# Fitting a minibinder to a thioesterase domain

A protein surface that mixes hydrophobic side chains with charged groups and exposed backbone poses a chemical problem: a binder must cover the nonpolar parts without leaving polar groups stranded, cut off from both water and hydrogen-bond partners. The site considered here, on a thioesterase domain-containing protein from the Terrabacteria group, presented such a mixture across helices, strands and loops. The binder was a helical protein of 69 residues.

Target sequence: MTEIPGLDGVLGVEHVELTADRVVVRFTIGAQHLQPFGIPHGGTYCTVHESTASLAGQIWLGTQGIVVGTNNSTDFIRQAKVGDTITTTATPIHRGRTQQLWHLESVGPDGKLVAQGQVRLANLDQPVPPEMVAQFEGR

Starting binder sequence: SLEGFSPEERESFLRLYSLALFLADYYGREIDPAEFRRSFRSEFRELRKGKPSEREAFQALVKKFLGPR

Co-folded model of the target and the binder:
Amino acid sequence: MTEIPGLDGVLGVEHVELTADRVVVRFTIGAQHLQPFGIPHGGTYCTVHESTASLAGQIWLGTQGIVVGTNNSTDFIRQAKVGDTITTTATPIHRGRTQQLWHLESVGPDGKLVAQGQVRLANLDQPVPPEMVAQFEGR
Amino acid sequence: SLEGFSPEERESFLRLYSLALFLADYYGREIDPAEFRRSFRSEFRELRKGKPSEREAFQALVKKFLGPR
Repeated sequence: MTEIPGLDGVLGVEHVELTADRVVVRFTIGAQHLQPFGIPHGGTYCTVHESTASLAGQIWLGTQGIVVGTNNSTDFIRQAKVGDTITTTATPIHRGRTQQLWHLESVGPDGKLVAQGQVRLANLDQPVPPEMVAQFEGR
Repeated sequence: SLEGFSPEERESFLRLYSLALFLADYYGREIDPAEFRRSFRSEFRELRKGKPSEREAFQALVKKFLGPR
């Protein structure tokens, strides 16, 4: 597995689908996802919901700006277990000039809801940061 | 250089390619940068024939290269 930087890498997040209308990721519950008493930390779902929605929103917005999260509301519905592969899906609720709202669902191996919520994004009219610029050869 | 592209088209390509490459790298996709760039450039050239907005072009290219496996 190729190493991913940042918190998504620490959580072992893998992408399944990256499109403007739908982003699907998954991860498998391991030790890094647990709270001190050995059950999955709710913050894991908050983090994955946030990054999944941000990716979806950025893909939709394209190069015309950058997205930043402004609210994350996540309900924890069902407890997962170590070894469970969780699938998280972002779908749009609203995408406007200045803001976006995304619905997030995380389901376990049986397809039942483990967590769900919403993430609000602001669309900032700012250039893509220089560190994101890919090099082009053949100039 | 990007032979056959106007200066405006070259800047557009670089914006779209840079963000797409960053997104691909963010999730740890193993890519050959030279091959990815060549394929992306080829698709961009074909896509622009339909005169899409930059947003439309980016969304289509991302779906092509980063969509469902």

All structures and outcomes below were computed rather than measured, and are best read as plausible estimates. Each trial altered the incumbent, the best design so far, and was judged against it.

## Trial 1: position 18

Changing S to E at position 18 put the design behind in the prediction, and the substitution was dropped. In the binder's first helix, S18 had packed against target V133. The variant had no reliably modelled binding mode, so it can only be inferred that a larger, charged side chain suited this nonpolar neighbor poorly.

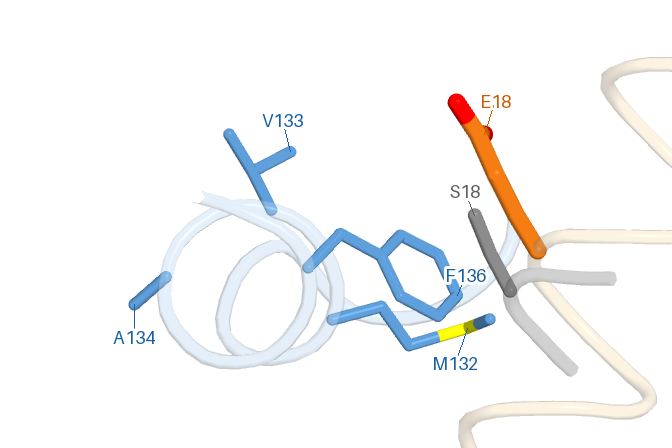
S to E at position 18, with the old side chain in gray, the new one in orange and target M132, V133, A134 and F136 in blue. In every panel, a dashed line is a polar contact in that particular model; the text follows the consensus of the predictions, so the two can differ.

## Trial 2: position 55

The substitution of R to I at position 55 underperformed badly in silico and was rejected. From the binder's third helix, R55 had rested on target W60, but the variant could not be placed with confidence. Arginine's long, flexible side chain can lie along an aromatic ring, an arrangement that short, branched isoleucine may have been unable to reproduce.

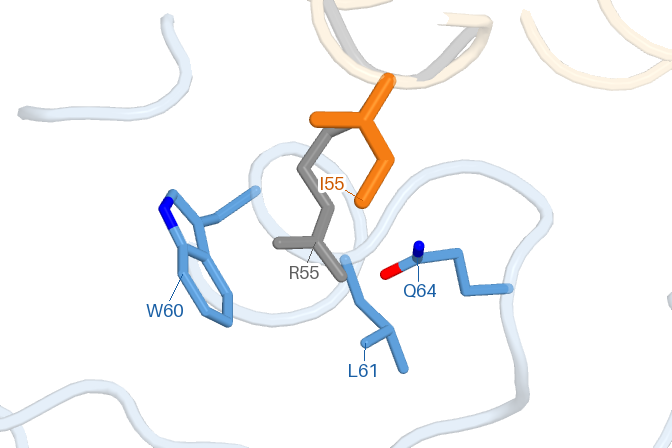
R to I at position 55, with target W60, L61 and Q64.

## Trial 3: positions 13 and 22

With F to Y at position 13 and F to L at position 22, the design was expected to be a much weaker binder, and neither was kept. Both lay in the first helix, where F13 had no consistent target contact and F22 packed against target M132. The variant's placement was uncertain, and the effects of adding a hydroxyl and removing an aromatic ring could not be separated.

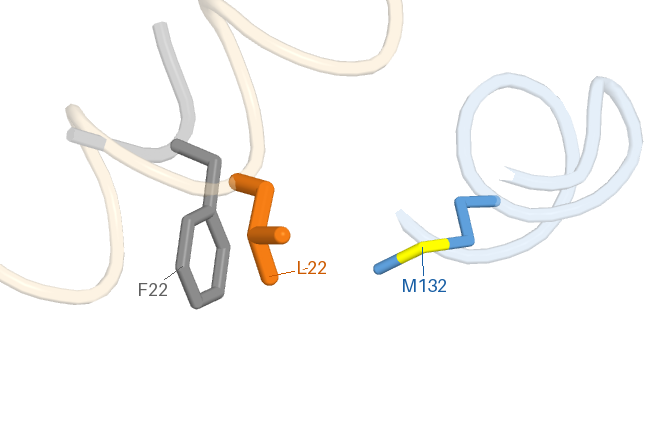
F to L at position 22, with target M132.

## Trial 4: position 27

Changing Y to I at position 27 outperformed the starting design in silico and gave a new incumbent. This first-helix tyrosine had contacted target I4, H15, L18 and L55, of which isoleucine retained H15 and L18. Elsewhere, binder Y17 gained packing on target F136, while binder L66 lost its backbone hydrogen bond with target L18. A compact aliphatic group may have fitted more comfortably than the ring, despite its shorter reach.

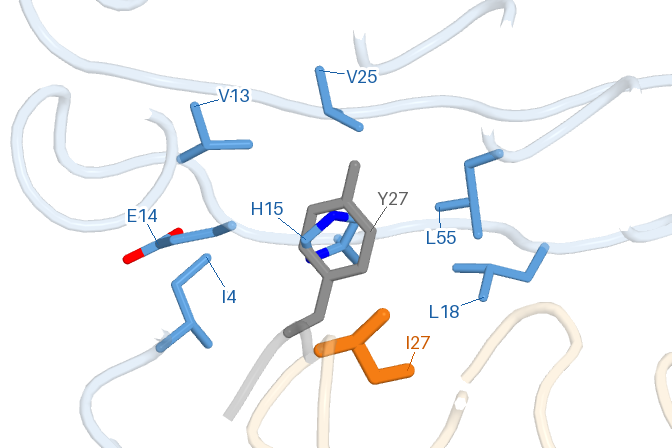
Y to I at position 27, with target residues including I4, H15, L18 and L55.

## Trial 5: position 59

The Q to I substitution at position 59 came out behind in the prediction, so glutamine stayed. Both side chains packed from the third helix against target A20 and W60, but only glutamine hydrogen-bonded to that tryptophan's backbone. Losing this bond was a likely cause, although binder Y17 also lost its contact with target F136.

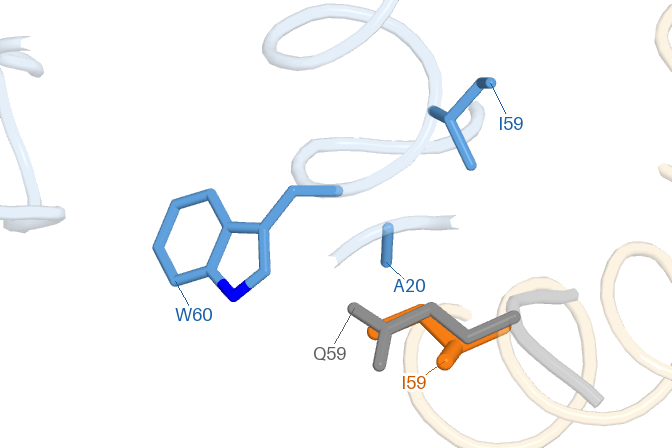
Q to I at position 59, with target A20, I59 and W60.

## Trial 6: position 26

Changing Y to R at position 26 left the prediction about level, and the incumbent stood. In the first helix, Y26 had hydrogen-bonded to target D8, whereas arginine only grazed target I4, P5, S51, S54 and L55. No salt bridge to the aspartate appeared, and the contacts did not explain why the exchange mattered so little.

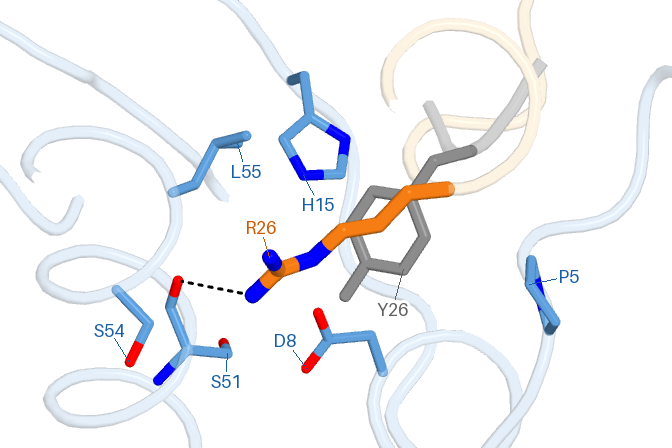
Y to R at position 26, with target P5, D8, H15, S51, S54 and L55.

## Trial 7: positions 21 and 59

Together, L to Y at position 21 and Q to D at position 59 fell far behind in the prediction and were discarded. First-helix L21 had packed on target R139, while tyrosine merely brushed target M132. Aspartate kept none of glutamine's contacts with target A20 and W60.

The binder also shifted. Its I27 reached target L55 and its R55 bonded to the backbone of target W60, but its Y26 and P68 lost their hold on target D8 and E17, respectively. Aspartate is shorter than glutamine and lacks its hydrogen-bond donor, which may have contributed, though neither substitution was tested alone.

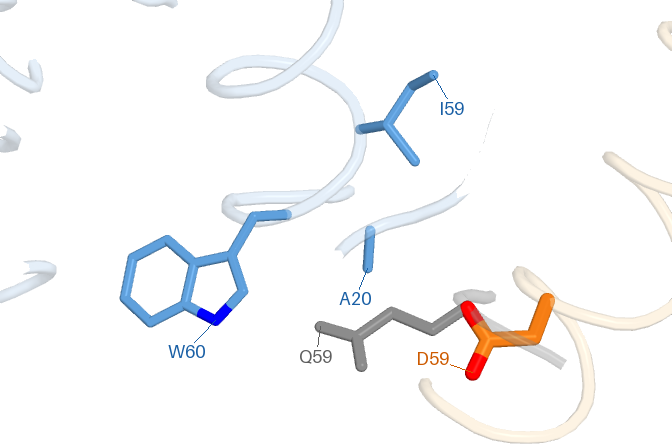
Q to D at position 59, with target A20, I59 and W60.

## Trial 8: position 68

A design with P to R at position 68 was expected to be a stronger binder and became the incumbent. In the binder's terminal loop, proline had packed on target E17, whereas arginine only skimmed target V16 and E17. However, binder G67 gained a backbone-to-backbone hydrogen bond with target L18, and binder L16 packed on target T63. Removing proline's rigid ring plausibly let the tail align with the target strand.

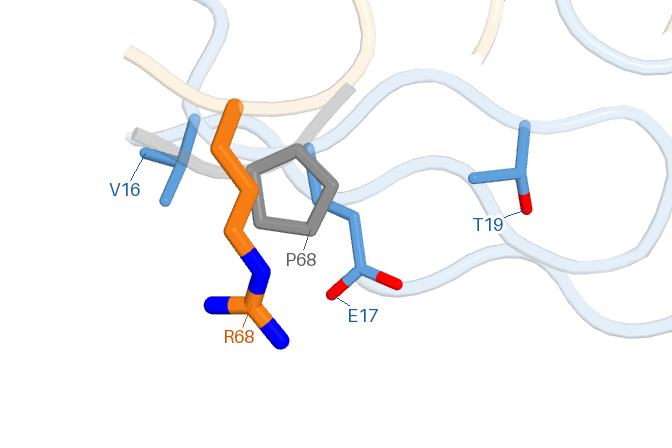
P to R at position 68, with target V16, E17 and T19.

## Trial 9: position 55

Changing R to L at position 55 underperformed in silico and was not retained. In the incumbent, R55 both packed on target W60 and hydrogen-bonded to the backbone of target L61. Leucine made only glancing contact with target W60, L61, G62 and Q64. As with isoleucine earlier, hydrophobicity apparently could not replace arginine's reach and polar tip.

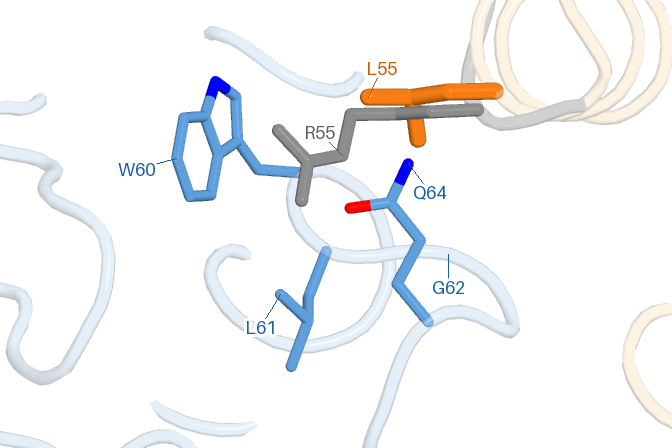
R to L at position 55, with target W60, L61, G62 and Q64.

## Trial 10: position 54

The E to Y substitution at position 54 came out far behind in the prediction and was set aside. This third-helix glutamate had hydrogen-bonded to target T63, while tyrosine found no lasting partner. Gains elsewhere did not compensate: binder S18 packed on target V133, binder D25 formed a salt bridge with target R139, and binder R29 bonded to the backbone of target H15. A carboxylate seemed to suit the polar target loop better than a bulky ring did.

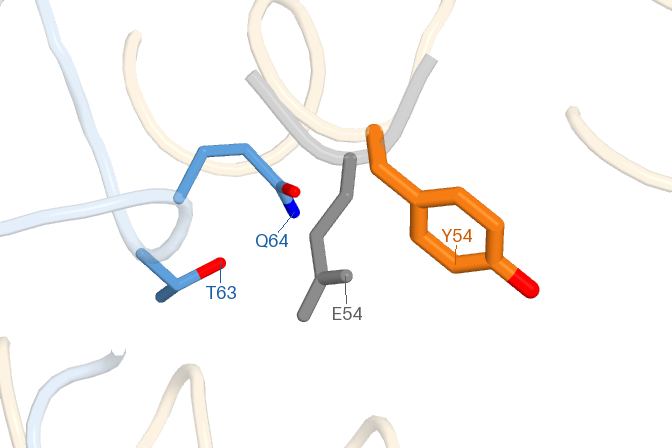
E to Y at position 54, with target T63 and Q64.

## Trial 11: position 67

After a change of G to V at position 67, a much weaker binder was expected, so glycine remained. The tail's backbone hydrogen bond with target L18 gave way to a marginal contact, although binder R55 gained a bond to the backbone of target W60. Glycine permits backbone angles that are unfavorable for valine, and pairing with the strand may have required them.

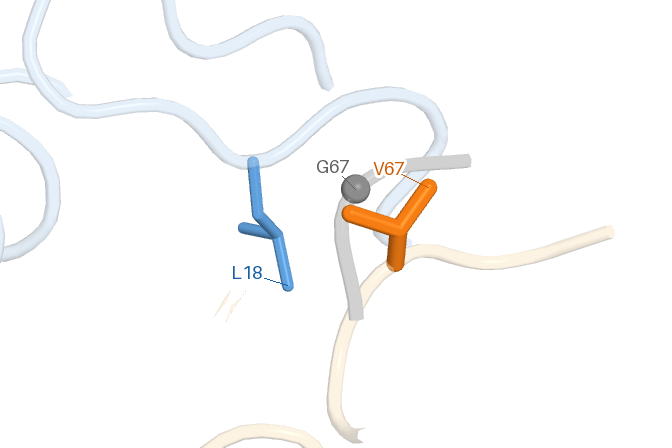
G to V at position 67, with target L18.

## Trial 12: position 62

Changing V to K at position 62 underperformed severely in silico and was rejected. Like valine, lysine packed from the third helix on target I59, and it added a hydrogen bond to the backbone of target L18.

Surrounding contacts rearranged. Binder L19 and I27 gained packing on target Q58 and L55, respectively, and binder Y26 exchanged target D8 for the backbone of target S51. Binder Q59 lost its packing on target A20 and its bond to target W60. Accommodating a long, charged group at a hydrophobic spot probably cost more than the new contacts returned.

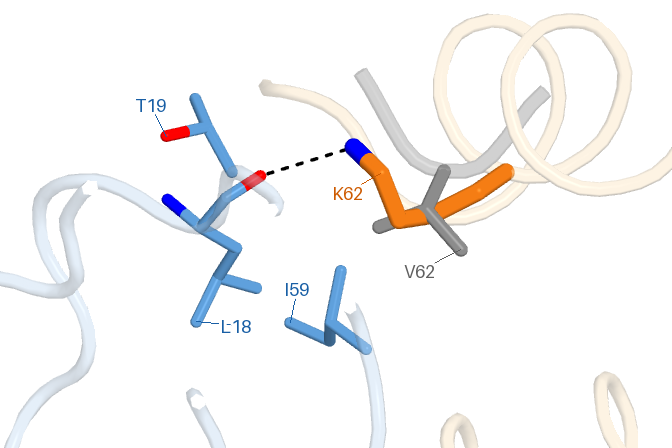
V to K at position 62, with target L18, T19 and I59.

## Trial 13: position 63

The K to H substitution at position 63 roughly tied with the incumbent in silico and was not adopted. Either third-helix side chain made only faint contact with target L18 and T19, suggesting a peripheral role.

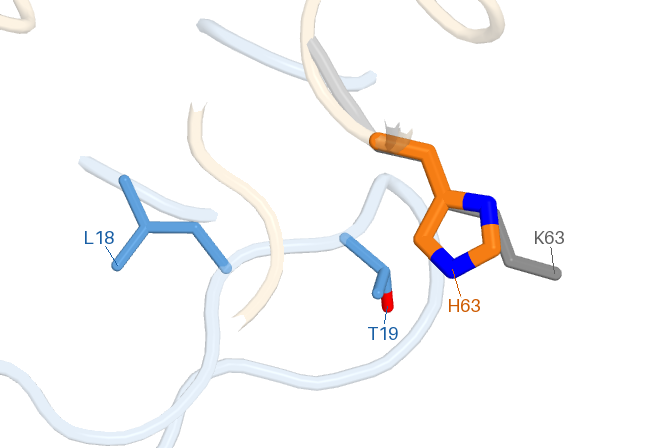
K to H at position 63, with target L18 and T19.

## Trial 14: positions 16 and 27

Combining L to I at position 16 with I to V at position 27 came out ahead in the prediction, and both first-helix substitutions were carried forward. Binder L16 had packed on target T63, which isoleucine scarcely reached, while binder V27 preserved the packing on target H15 and L18. These contacts offered no clear explanation, and neither substitution could be credited separately.

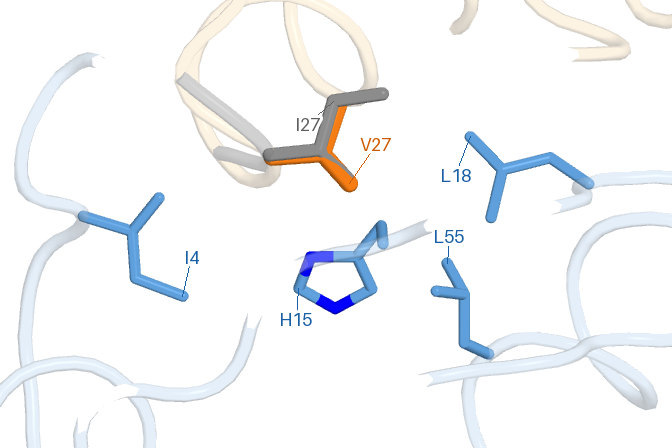
I to V at position 27, with target I4, H15, L18 and L55.

## Trial 15: position 29

With R to I at position 29, the design was expected to be a weaker binder, and the incumbent held. From the loop after the first helix, arginine had lightly touched target H15 and L18, while isoleucine made no persistent contact. Binder L19 and L66 gained packing on target G62 and L18, respectively, but binder R55 lost its bond to the backbone of target L61. The penalty may therefore have been partly indirect.

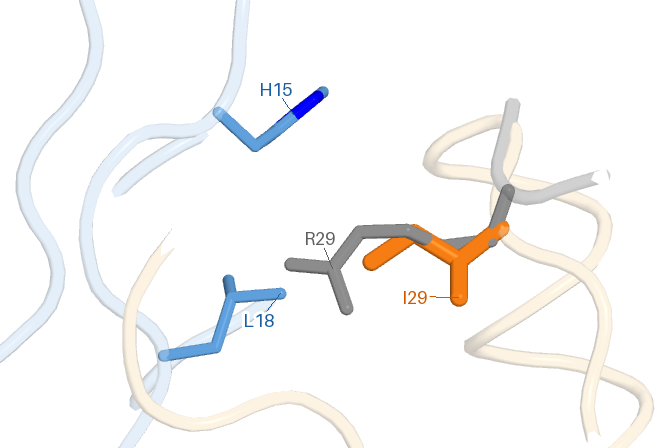
R to I at position 29, with target H15 and L18.

## Trial 16: positions 26 and 37

Pairing Y to R at position 26 with R to Y at position 37 made little difference in the prediction, and neither was kept. Binder Y26 had packed on target P5 and bonded to target D8, whereas arginine only brushed target I4 and P5. In the second helix, position 37 lost its slight contact with target E137, while elsewhere binder L19 gained packing on target G62. The result agreed with the earlier tolerance of arginine at position 26.

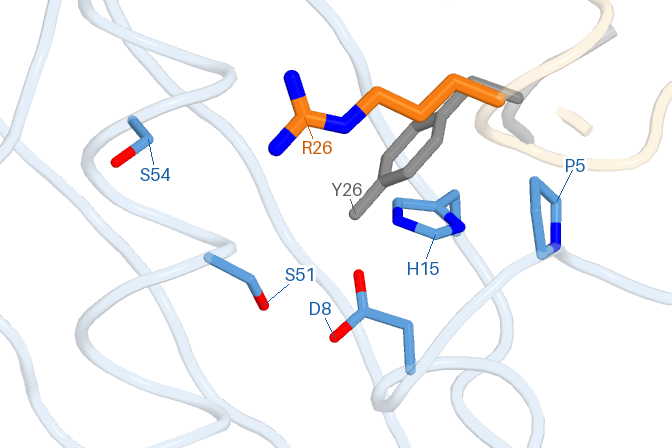
Y to R at position 26, with target P5, D8, H15, S51 and S54.

## What this target wants from a binder

The best design was the incumbent from trial 14, which came out far ahead of the start in the prediction. Its net substitutions were L to I at position 16, Y to V at position 27 and P to R at position 68.

Final binder sequence: SLEGFSPEERESFLRIYSLALFLADYVGREIDPAEFRRSFRSEFRELRKGKPSEREAFQALVKKFLGRR

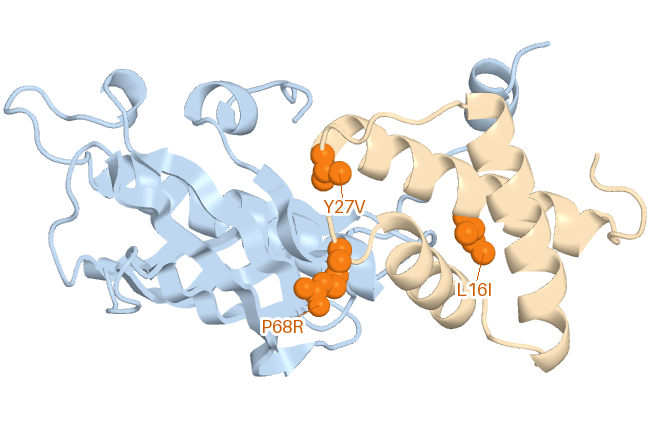
The whole final complex, with the target in pale blue, the binder in pale orange and side chains that differ from the start as orange spheres.

In the binder's third helix, the predictions favored hydrogen-bonding side chains beside a hydrophobic patch. Binder E54 bonded to target T63 and Q64, while binder R55 and Q59 combined packing with bonds to the backbone of target L61 and W60, respectively. Binder F58, which was never varied, joined V62 in covering target I59.

In the first helix, they favored a compact aliphatic residue at position 27, against target H15 and L18, and small serine over glutamate at position 18, beside target V133. The tail did best with glycine at position 67 and arginine in place of proline at 68, with the backbones of binder G67 and R69 pairing with target L18 and V16. Binder position 26 tolerated arginine, and position 63 histidine.

The predictions argued against aliphatic replacements at binder positions 29, 55 and 59, an aromatic ring at 54, a long charged side chain at 62 and a branched one at 67. Overall, they favored compact hydrophobic packing combined with hydrogen-bond partners for the target's exposed backbone.